An isoleucine sat in the middle of this site, on a helical face otherwise crowded with charged and polar side chains. The target was an ABC transporter Uup C-terminal domain-containing protein, possibly just one domain of it, and the binder was an antibody Fv. Every structure and binding outcome here was computed, not measured.

Target: MNKDRRKMIQDIRDQLIDLQTEIEDIKDEEQEAYDNLPESLQDGEKGEKMTDAVDNLDSAYSSLEDAIGYLDEAIQ

Starting Fv: VH: QVQLQESGPGLVAPSQSLSITCTVSGFSLTSYAVNWVRQPPGKGLEWLGMILKLGSTKYNSALKSRLSISKDNSKSQVFLKMNSLHTDDTARYYCARIERSSLDYWGQGTTVTVSS VL: DIVLTQSPASLSASVGETVTITCRASGNAGDYLAWYQQKQGKSPQLLVYYADNLEDGVPSRFSGSGSGTQYSLKINSLQPDDFGSYYCQHYYKGVTFGGGTKLEIK

Co-folded model of the target and the binder:
Amino acid sequence: MNKDRRKMIQDIRDQLIDLQTEIEDIKDEEQEAYDNLPESLQDGEKGEKMTDAVDNLDSAYSSLEDAIGYLDEAIQ
Amino acid sequence: QVQLQESGPGLVAPSQSLSITCTVSGFSLTSYAVNWVRQPPGKGLEWLGMILKLGSTKYNSALKSRLSISKDNSKSQVFLKMNSLHTDDTARYYCARIERSSLDYWGQGTTVTVSS
Amino acid sequence: DIVLTQSPASLSASVGETVTITCRASGNAGDYLAWYQQKQGKSPQLLVYYADNLEDGVPSRFSGSGSGTQYSLKINSLQPDDFGSYYCQHYYKGVTFGGGTKLEIK
Repeated sequence: MNKDRRKMIQDIRDQLIDLQTEIEDIKDEEQEAYDNLPESLQDGEKGEKMTDAVDNLDSAYSSLEDAIGYLDEAIQ
Repeated sequence: QVQLQESGPGLVAPSQSLSITCTVSGFSLTSYAVNWVRQPPGKGLEWLGMILKLGSTKYNSALKSRLSISKDNSKSQVFLKMNSLHTDDTARYYCARIERSSLDYWGQGTTVTVSS
Repeated sequence: DIVLTQSPASLSASVGETVTITCRASGNAGDYLAWYQQKQGKSPQLLVYYADNLEDGVPSRFSGSGSGTQYSLKINSLQPDDFGSYYCQHYYKGVTFGGGTKLEIK
């Protein structure tokens, strides 16, 4: 890995870390919005869609963690 | 020229709220995250939190319940609010830009004294 | 969260000496490690980013090194202007600082 490519990967990795942080915040906001719903809406279609979104955002977070790890290994 | 400048109240009474404004120039708040850091007299640096490009925030977990960070991209301003002030909150407060996992530009800081 | 432990907490040295300040991370910090100099009454200034990259305008007598859990800042041939406090810092979804090292003239 030459110096220029290493720096490019470091920049990409840093951007992914920041985006992962923003995804986590969006996930937490959706969870909070769900928690504040009346029970009738929590148990309905809206609540189910919100919990599905939280689950998928959590999965996206985990996939980004893996990608960041691979970039760290690539620049060694 | 990248510059950051803090503006705060100077003296604040305990139990009140602190509001500090960071005005930036030479870069866009849509392109860089900004961090808040404080330093009590004679002590080390303590990270308070940050606001990211898209507006998400992260906070020092020990202080999270008292902190709020926001920004106005069009005015190039970042805002720090801290509630329920205690004398231990006496410090110099800095805003700083982050790039390459590092705080590459810092404001000169503003001193806040929490006293009766 | 990663905790950074700096050593020594304070250090006395003479102009012309070479000193090394260490930063120990509680877990693998990778290259997410930076070093700052703070002169009394001034804002911190970035010296080193990505563990071993010298910030533009910083004299080449400063160098950073390390990986994993062990990092060092080396200052060759100390100048009068180098006395002050030094901090290491880690970034990963937030910022952590070391406790600082005060470098004083002997």

Numbering runs sequentially along each chain, not by an antibody scheme. Near that isoleucine, target Ile17, ran an acidic stripe of Asp14, Asp18, Glu22, Glu24 and Asp25. Heavy-chain CDR-H2 covered the Glu22 end, while the light chain reached across Ile17 toward target Arg13 and Lys7. Each step began from the best design so far, the parent.

The first step put alanine in place of heavy-chain Ser56 and arginine in place of light-chain Tyr91, and the Fv was predicted to bind better. The alanine gave up side-chain hydrogen bonds to target Glu22 and Asp25, but kept the backbone bond to Glu22 and added packing against Thr21. The arginine turned a hydrogen bond to target Asp18 into salt bridges with Asp14 and Asp18. A cation plausibly suited that acidic pair, though neither mutation was isolated. Both were carried forward.

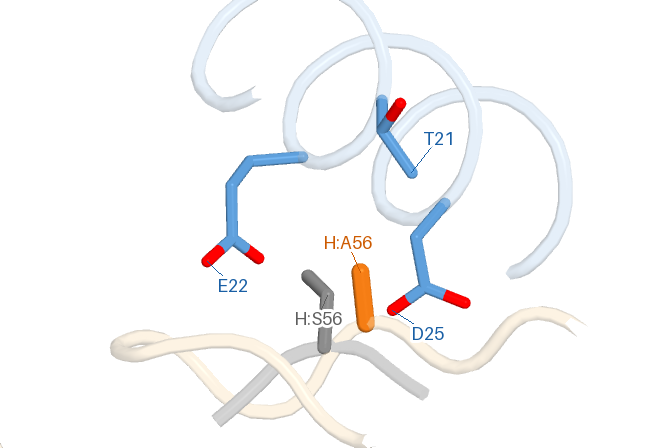
Alanine in place of heavy-chain Ser56 beside target Thr21, Glu22 and Asp25, with the old side chain gray, the new one orange and target residues blue. Throughout, dashed lines are the polar contacts of just the one model drawn; the text counts only contacts that most of the models share.

With serine in place of heavy-chain Ala56 and arginine in place of heavy-chain Lys58, the modelled interaction suffered. The serine recovered its hydrogen bonds, and the arginine bridged to target Asp25 as well as Glu24, while light-chain Tyr92 lost its bond to target Glu65. Those contacts did not readily explain the decline. The parent stayed.

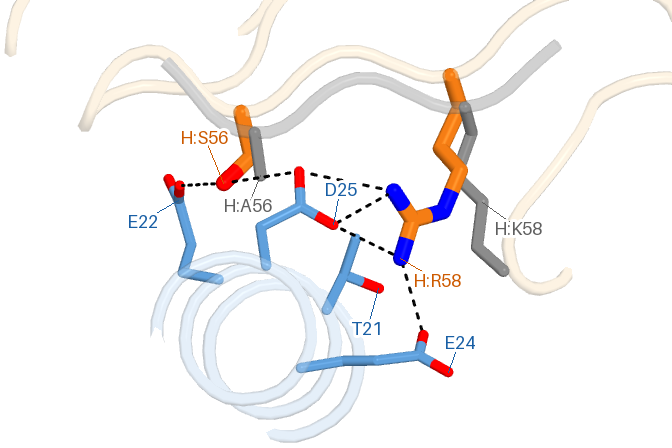
Serine and arginine at heavy-chain positions 56 and 58, with target Thr21, Glu22, Glu24 and Asp25.

Arginine in place of heavy-chain Leu52 was evaluated with aspartate in place of light-chain Gly30, and the computed call was strongly unfavorable. The leucine had rested against target Asp18, Thr21 and Glu22, whereas the glycine had only grazed Gln10 and Ile75. The variant could not be placed reliably on the target, leaving no new contacts to interpret, and it was dropped.

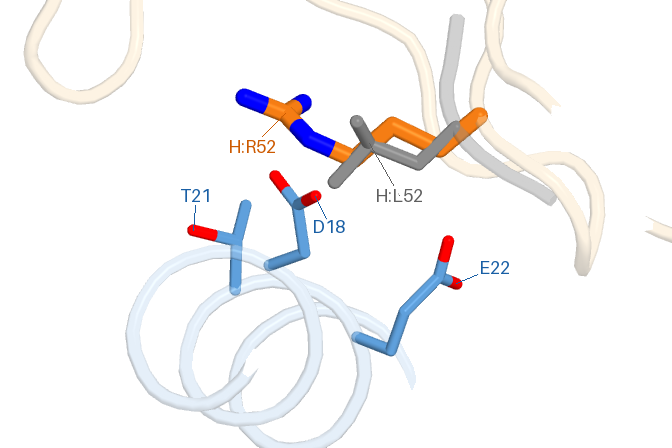
Arginine in place of heavy-chain Leu52, with target Asp18, Thr21 and Glu22.

Arginines in place of light-chain Tyr32 and Tyr92 came out as affinity-reducing in the prediction. Between them, the rings had covered target Gln10, Arg13 and Ile17 and hydrogen-bonded to Asp72 and Glu65. The Fv now sat differently, with light-chain Arg32 at target Ile17, Gln20 and Thr21, and light-chain Arg92 at target Glu24 and Tyr61. Repulsion from target Arg13 may have encouraged the move. Neither mutation was kept.

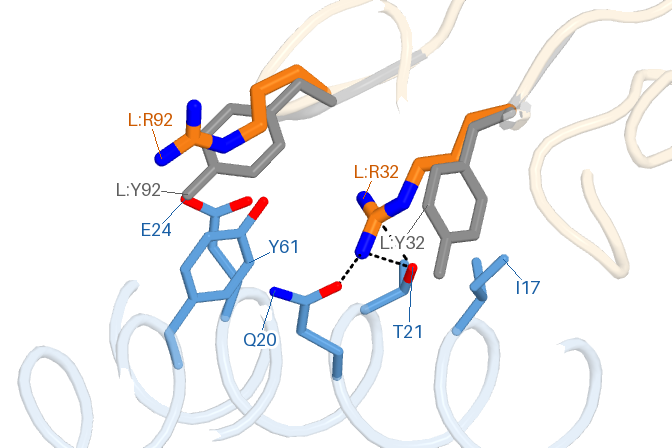
Arginines at light-chain positions 32 and 92, with the old binder overlaid on the new pose beside target Ile17, Gln20, Thr21, Glu24 and Tyr61.

Next came lysine in place of light-chain Arg91, which I'd call a predicted winner. Arginine had bridged to target Asp14 and Asp18, while lysine reached only Asp18 in this model, so the contacts alone did not explain the gain. Perhaps the smaller charged group fitted more comfortably. This became the parent.

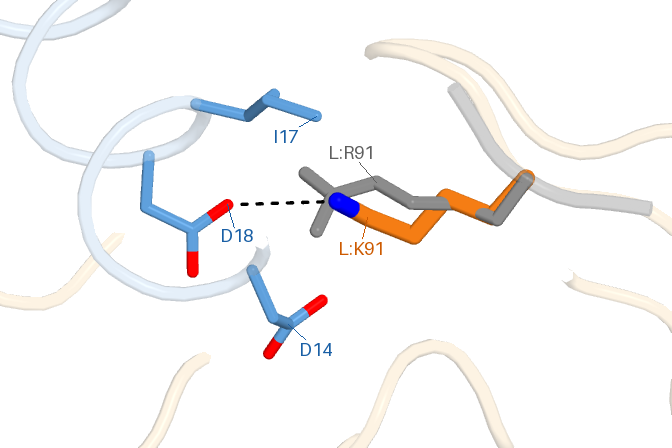
Lysine in place of light-chain Arg91, near target Asp14, Ile17 and Asp18.

When introduced together, glutamate in place of light-chain Tyr32 and aspartate in place of light-chain Tyr92 had little effect on predicted binding. The glutamate formed a salt bridge with target Arg13 but lay near the like-charged Asp14. The aspartate lost the ring's packing and its bond to target Glu65, merely brushing Ile17. Gains and losses may have cancelled, and the parent stood.

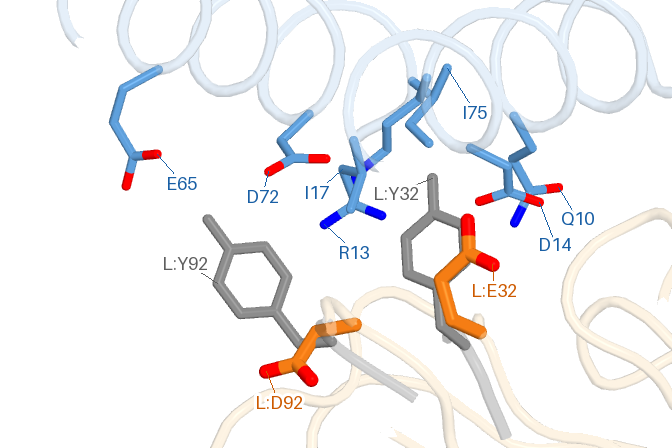
Glutamate and aspartate at light-chain positions 32 and 92, among target residues including Arg13, Asp14, Ile17 and Glu65.

With asparagine in place of light-chain Asp31, the Fv was expected to bind about the same. A salt bridge to target Arg6 gave way to a glancing contact with Gln10. That ion pair was probably worth little, as often happens when water competes for both charges. The aspartate stayed.

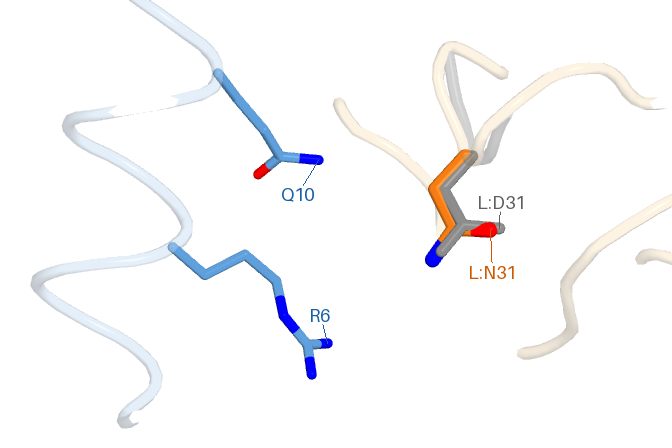
Asparagine in place of light-chain Asp31, with target Arg6 and Gln10.

With glutamate in place of light-chain Tyr92, the modelled interaction was essentially unaffected. Packing against target Arg13 and Ile17 became marginal, and both this position and light-chain Lys93 lost their links to target Glu65. New contacts from light-chain Tyr49 and Tyr50 to target Lys7 and Asp14, respectively, may have compensated. The parent was retained.

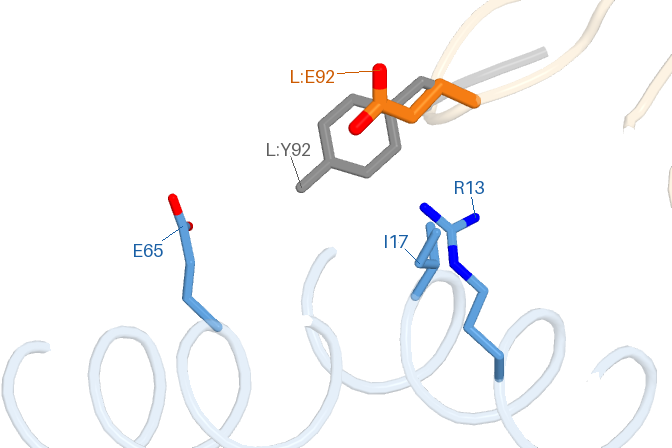
Glutamate in place of light-chain Tyr92, beside target Arg13, Ile17 and Glu65.

The next step evaluated arginine in place of heavy-chain Lys58 with isoleucine in place of light-chain Ala29, and the computed call was favorable. In this parent the lysine had simply leaned on target Thr21. Arginine kept that contact and added salt bridges to Glu24 and Asp25, as its broad guanidinium group allows, and heavy-chain Thr57 gained a backbone bond to target Asp25. Light-chain position 29 made no lasting contact before or after. The arginine was the tempting explanation, but it had also appeared in a losing pair, and an indirect effect of the isoleucine remained possible. Both entered the parent.

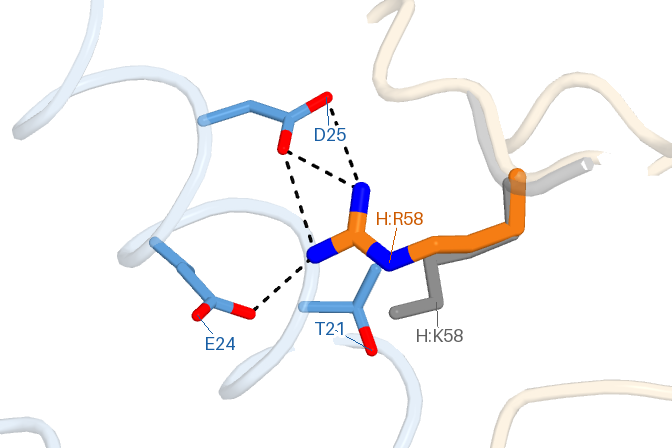
Arginine in place of heavy-chain Lys58, with target Thr21, Glu24 and Asp25.

Isoleucine in place of heavy-chain Leu52 was computed to be affinity-reducing. Both isomers lay against target Asp18, Thr21 and Glu22, so the contacts offered no explanation. Branching nearer the backbone may have made a poorer fit. Leucine was kept.

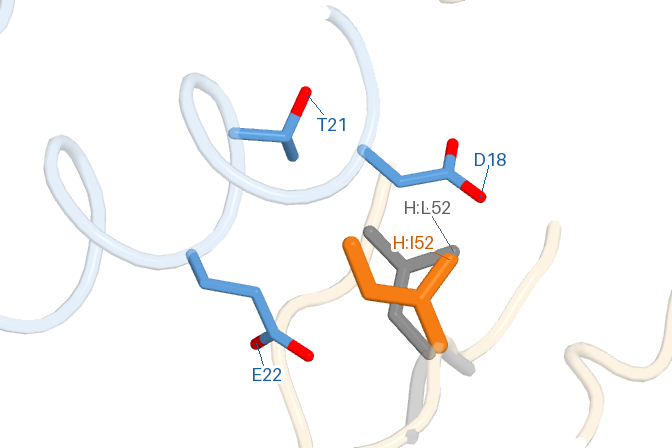
Isoleucine in place of heavy-chain Leu52, against target Asp18, Thr21 and Glu22.

Then came alanine in place of heavy-chain Leu52 with leucine in place of light-chain Tyr32, which I'd call a predicted loser by a wide margin. The alanine reached only target Glu22, and heavy-chain Lys53 and Ala56 lost their backbone bonds to that residue. The new leucine just skimmed target Arg13 and Ile17, where tyrosine had pressed against Gln10 and Arg13. Both chains lost packing, so neither mutation could take sole blame, and both were discarded.

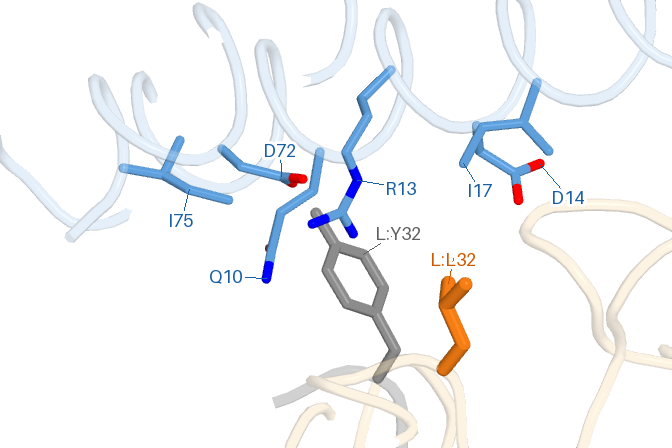
Leucine in place of light-chain Tyr32, among target residues including Gln10, Arg13 and Ile17.

When introduced into the framework, tryptophan in place of light-chain Tyr49 left predicted binding about the same. Either ring lay against target Lys7, although light-chain Tyr50 lost its own contact with that lysine. The larger ring apparently offered no net advantage, and tyrosine stayed.

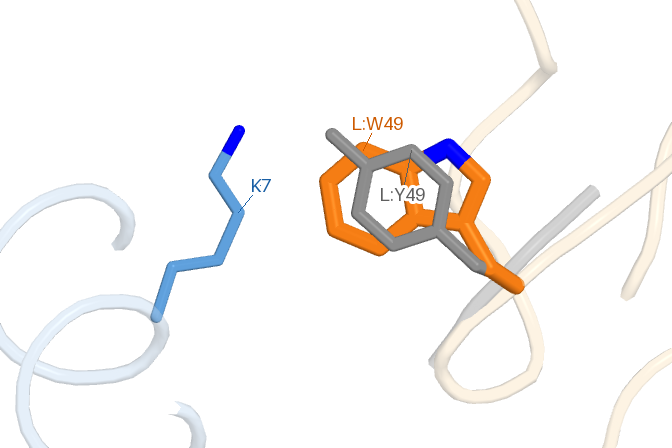
Tryptophan in place of light-chain Tyr49, beside target Lys7.

With phenylalanine in place of heavy-chain Leu52, the Fv was predicted to bind much like the parent. The ring covered the same target Asp18, Thr21 and Glu22, suggesting that it could stand in for leucine's nonpolar bulk. Heavy-chain Gly55 gained a backbone bond to target Glu22, while light-chain Lys93 let go of target Gln20 and Glu65. The mutation was not adopted.

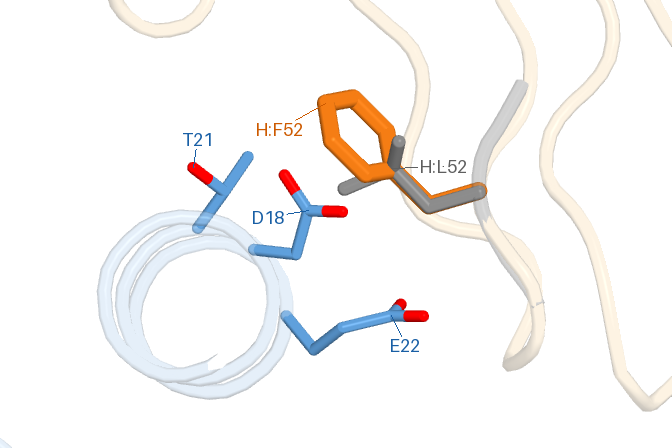
Phenylalanine in place of heavy-chain Leu52, with target Asp18, Thr21 and Glu22.

With histidine in place of heavy-chain Leu52 and asparagine in place of light-chain Gly30, the modelled interaction suffered badly. Histidine still met target Asp18 and Thr21 but not Glu22, and its loop lost backbone bonds to Glu22 and Asp25, plus the salt bridge to Asp25. The asparagine bonded to target Gln76, where glycine had only grazed Gln10. I suspected that the polar ring unsettled CDR-H2, but it was never tested alone. The parent stood.

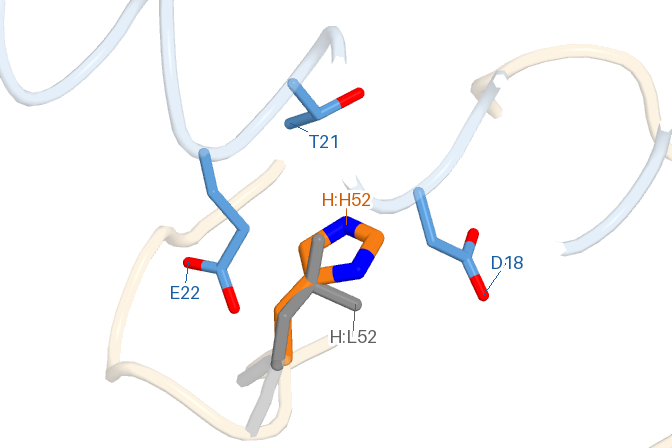
Histidine in place of heavy-chain Leu52, near target Asp18, Thr21 and Glu22.

For serine in place of light-chain Lys91 with methionine in place of light-chain Lys93, the computed call was unfavorable. In this parent, the first lysine had bridged to both target Asp14 and Asp18, and the second had engaged Gln20, Tyr61 and Glu65. Serine held no persistent contact, and methionine only brushed target Ile17 and Thr21. Heavy-chain Arg58 also left target Glu24 and Asp25 for Asp18. Removing two cations from an acidic surface was the likely cost, and both lysines stayed.

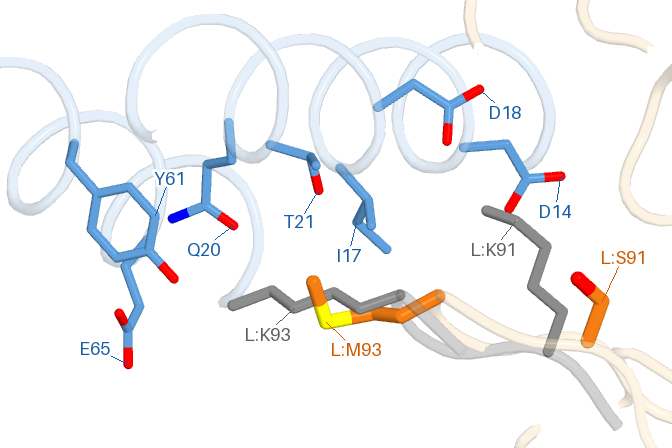
Serine and methionine at light-chain positions 91 and 93, among target residues including Asp14, Asp18, Gln20, Tyr61 and Glu65.

Phenylalanine in place of heavy-chain Leu52 with leucine in place of heavy-chain Ala56 was predicted to be sharply affinity-reducing. The ring kept the usual three target partners and had been neutral alone, which pointed to the new leucine, at least in this combination. That leucine reached target Ile26 but lost alanine's Thr21 contact and backbone bond to Glu22. Heavy-chain Lys53 and Thr57 lost their backbone bonds too, as though the extra bulk had propped the loop off the helix. The pair was rejected.

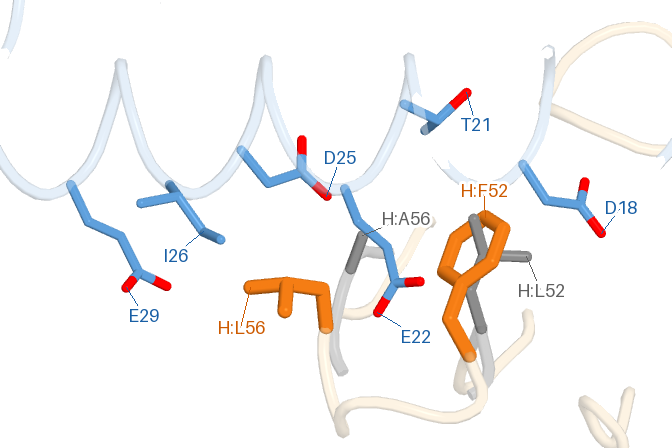
Phenylalanine and leucine at heavy-chain positions 52 and 56, among target residues including Thr21, Glu22, Asp25 and Ile26.

The best design overall carried heavy-chain Ala56 and Arg58 with light-chain Ile29 and Lys91. It was predicted to bind far better than the start, with a confidently modelled interface.

Final Fv: VH: QVQLQESGPGLVAPSQSLSITCTVSGFSLTSYAVNWVRQPPGKGLEWLGMILKLGATRYNSALKSRLSISKDNSKSQVFLKMNSLHTDDTARYYCARIERSSLDYWGQGTTVTVSS VL: DIVLTQSPASLSASVGETVTITCRASGNIGDYLAWYQQKQGKSPQLLVYYADNLEDGVPSRFSGSGSGTQYSLKINSLQPDDFGSYYCQHKYKGVTFGGGTKLEIK

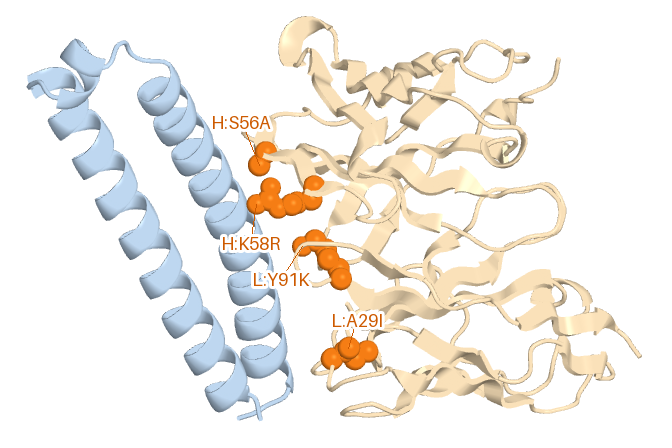
The whole final complex, with the target pale blue, the binder pale orange and side chains that differ from the start as orange spheres.

Overall, the predictions favored a CDR-H2 lying close enough to bond through its backbone to target Glu22 and Asp25. That went with leucine or phenylalanine at heavy-chain 52 and a small alanine at heavy-chain 56. They also favored cations facing the target's acids: lysine over arginine at light-chain 91 for Asp14 and Asp18 and, on evidence from paired mutations only, arginine at heavy-chain 58 for Glu24 and Asp25 and lysine at light-chain 93 for Glu65. Light-chain 31, 49 and 92 tolerated the single mutations tried.

The predictions argued against isoleucine at heavy-chain 52 and, with less certain attribution, tiny, polar or charged residues there. They also disfavored extra bulk at heavy-chain 56, paired arginines at light-chain 32 and 92, and removing both CDR-L3 lysines.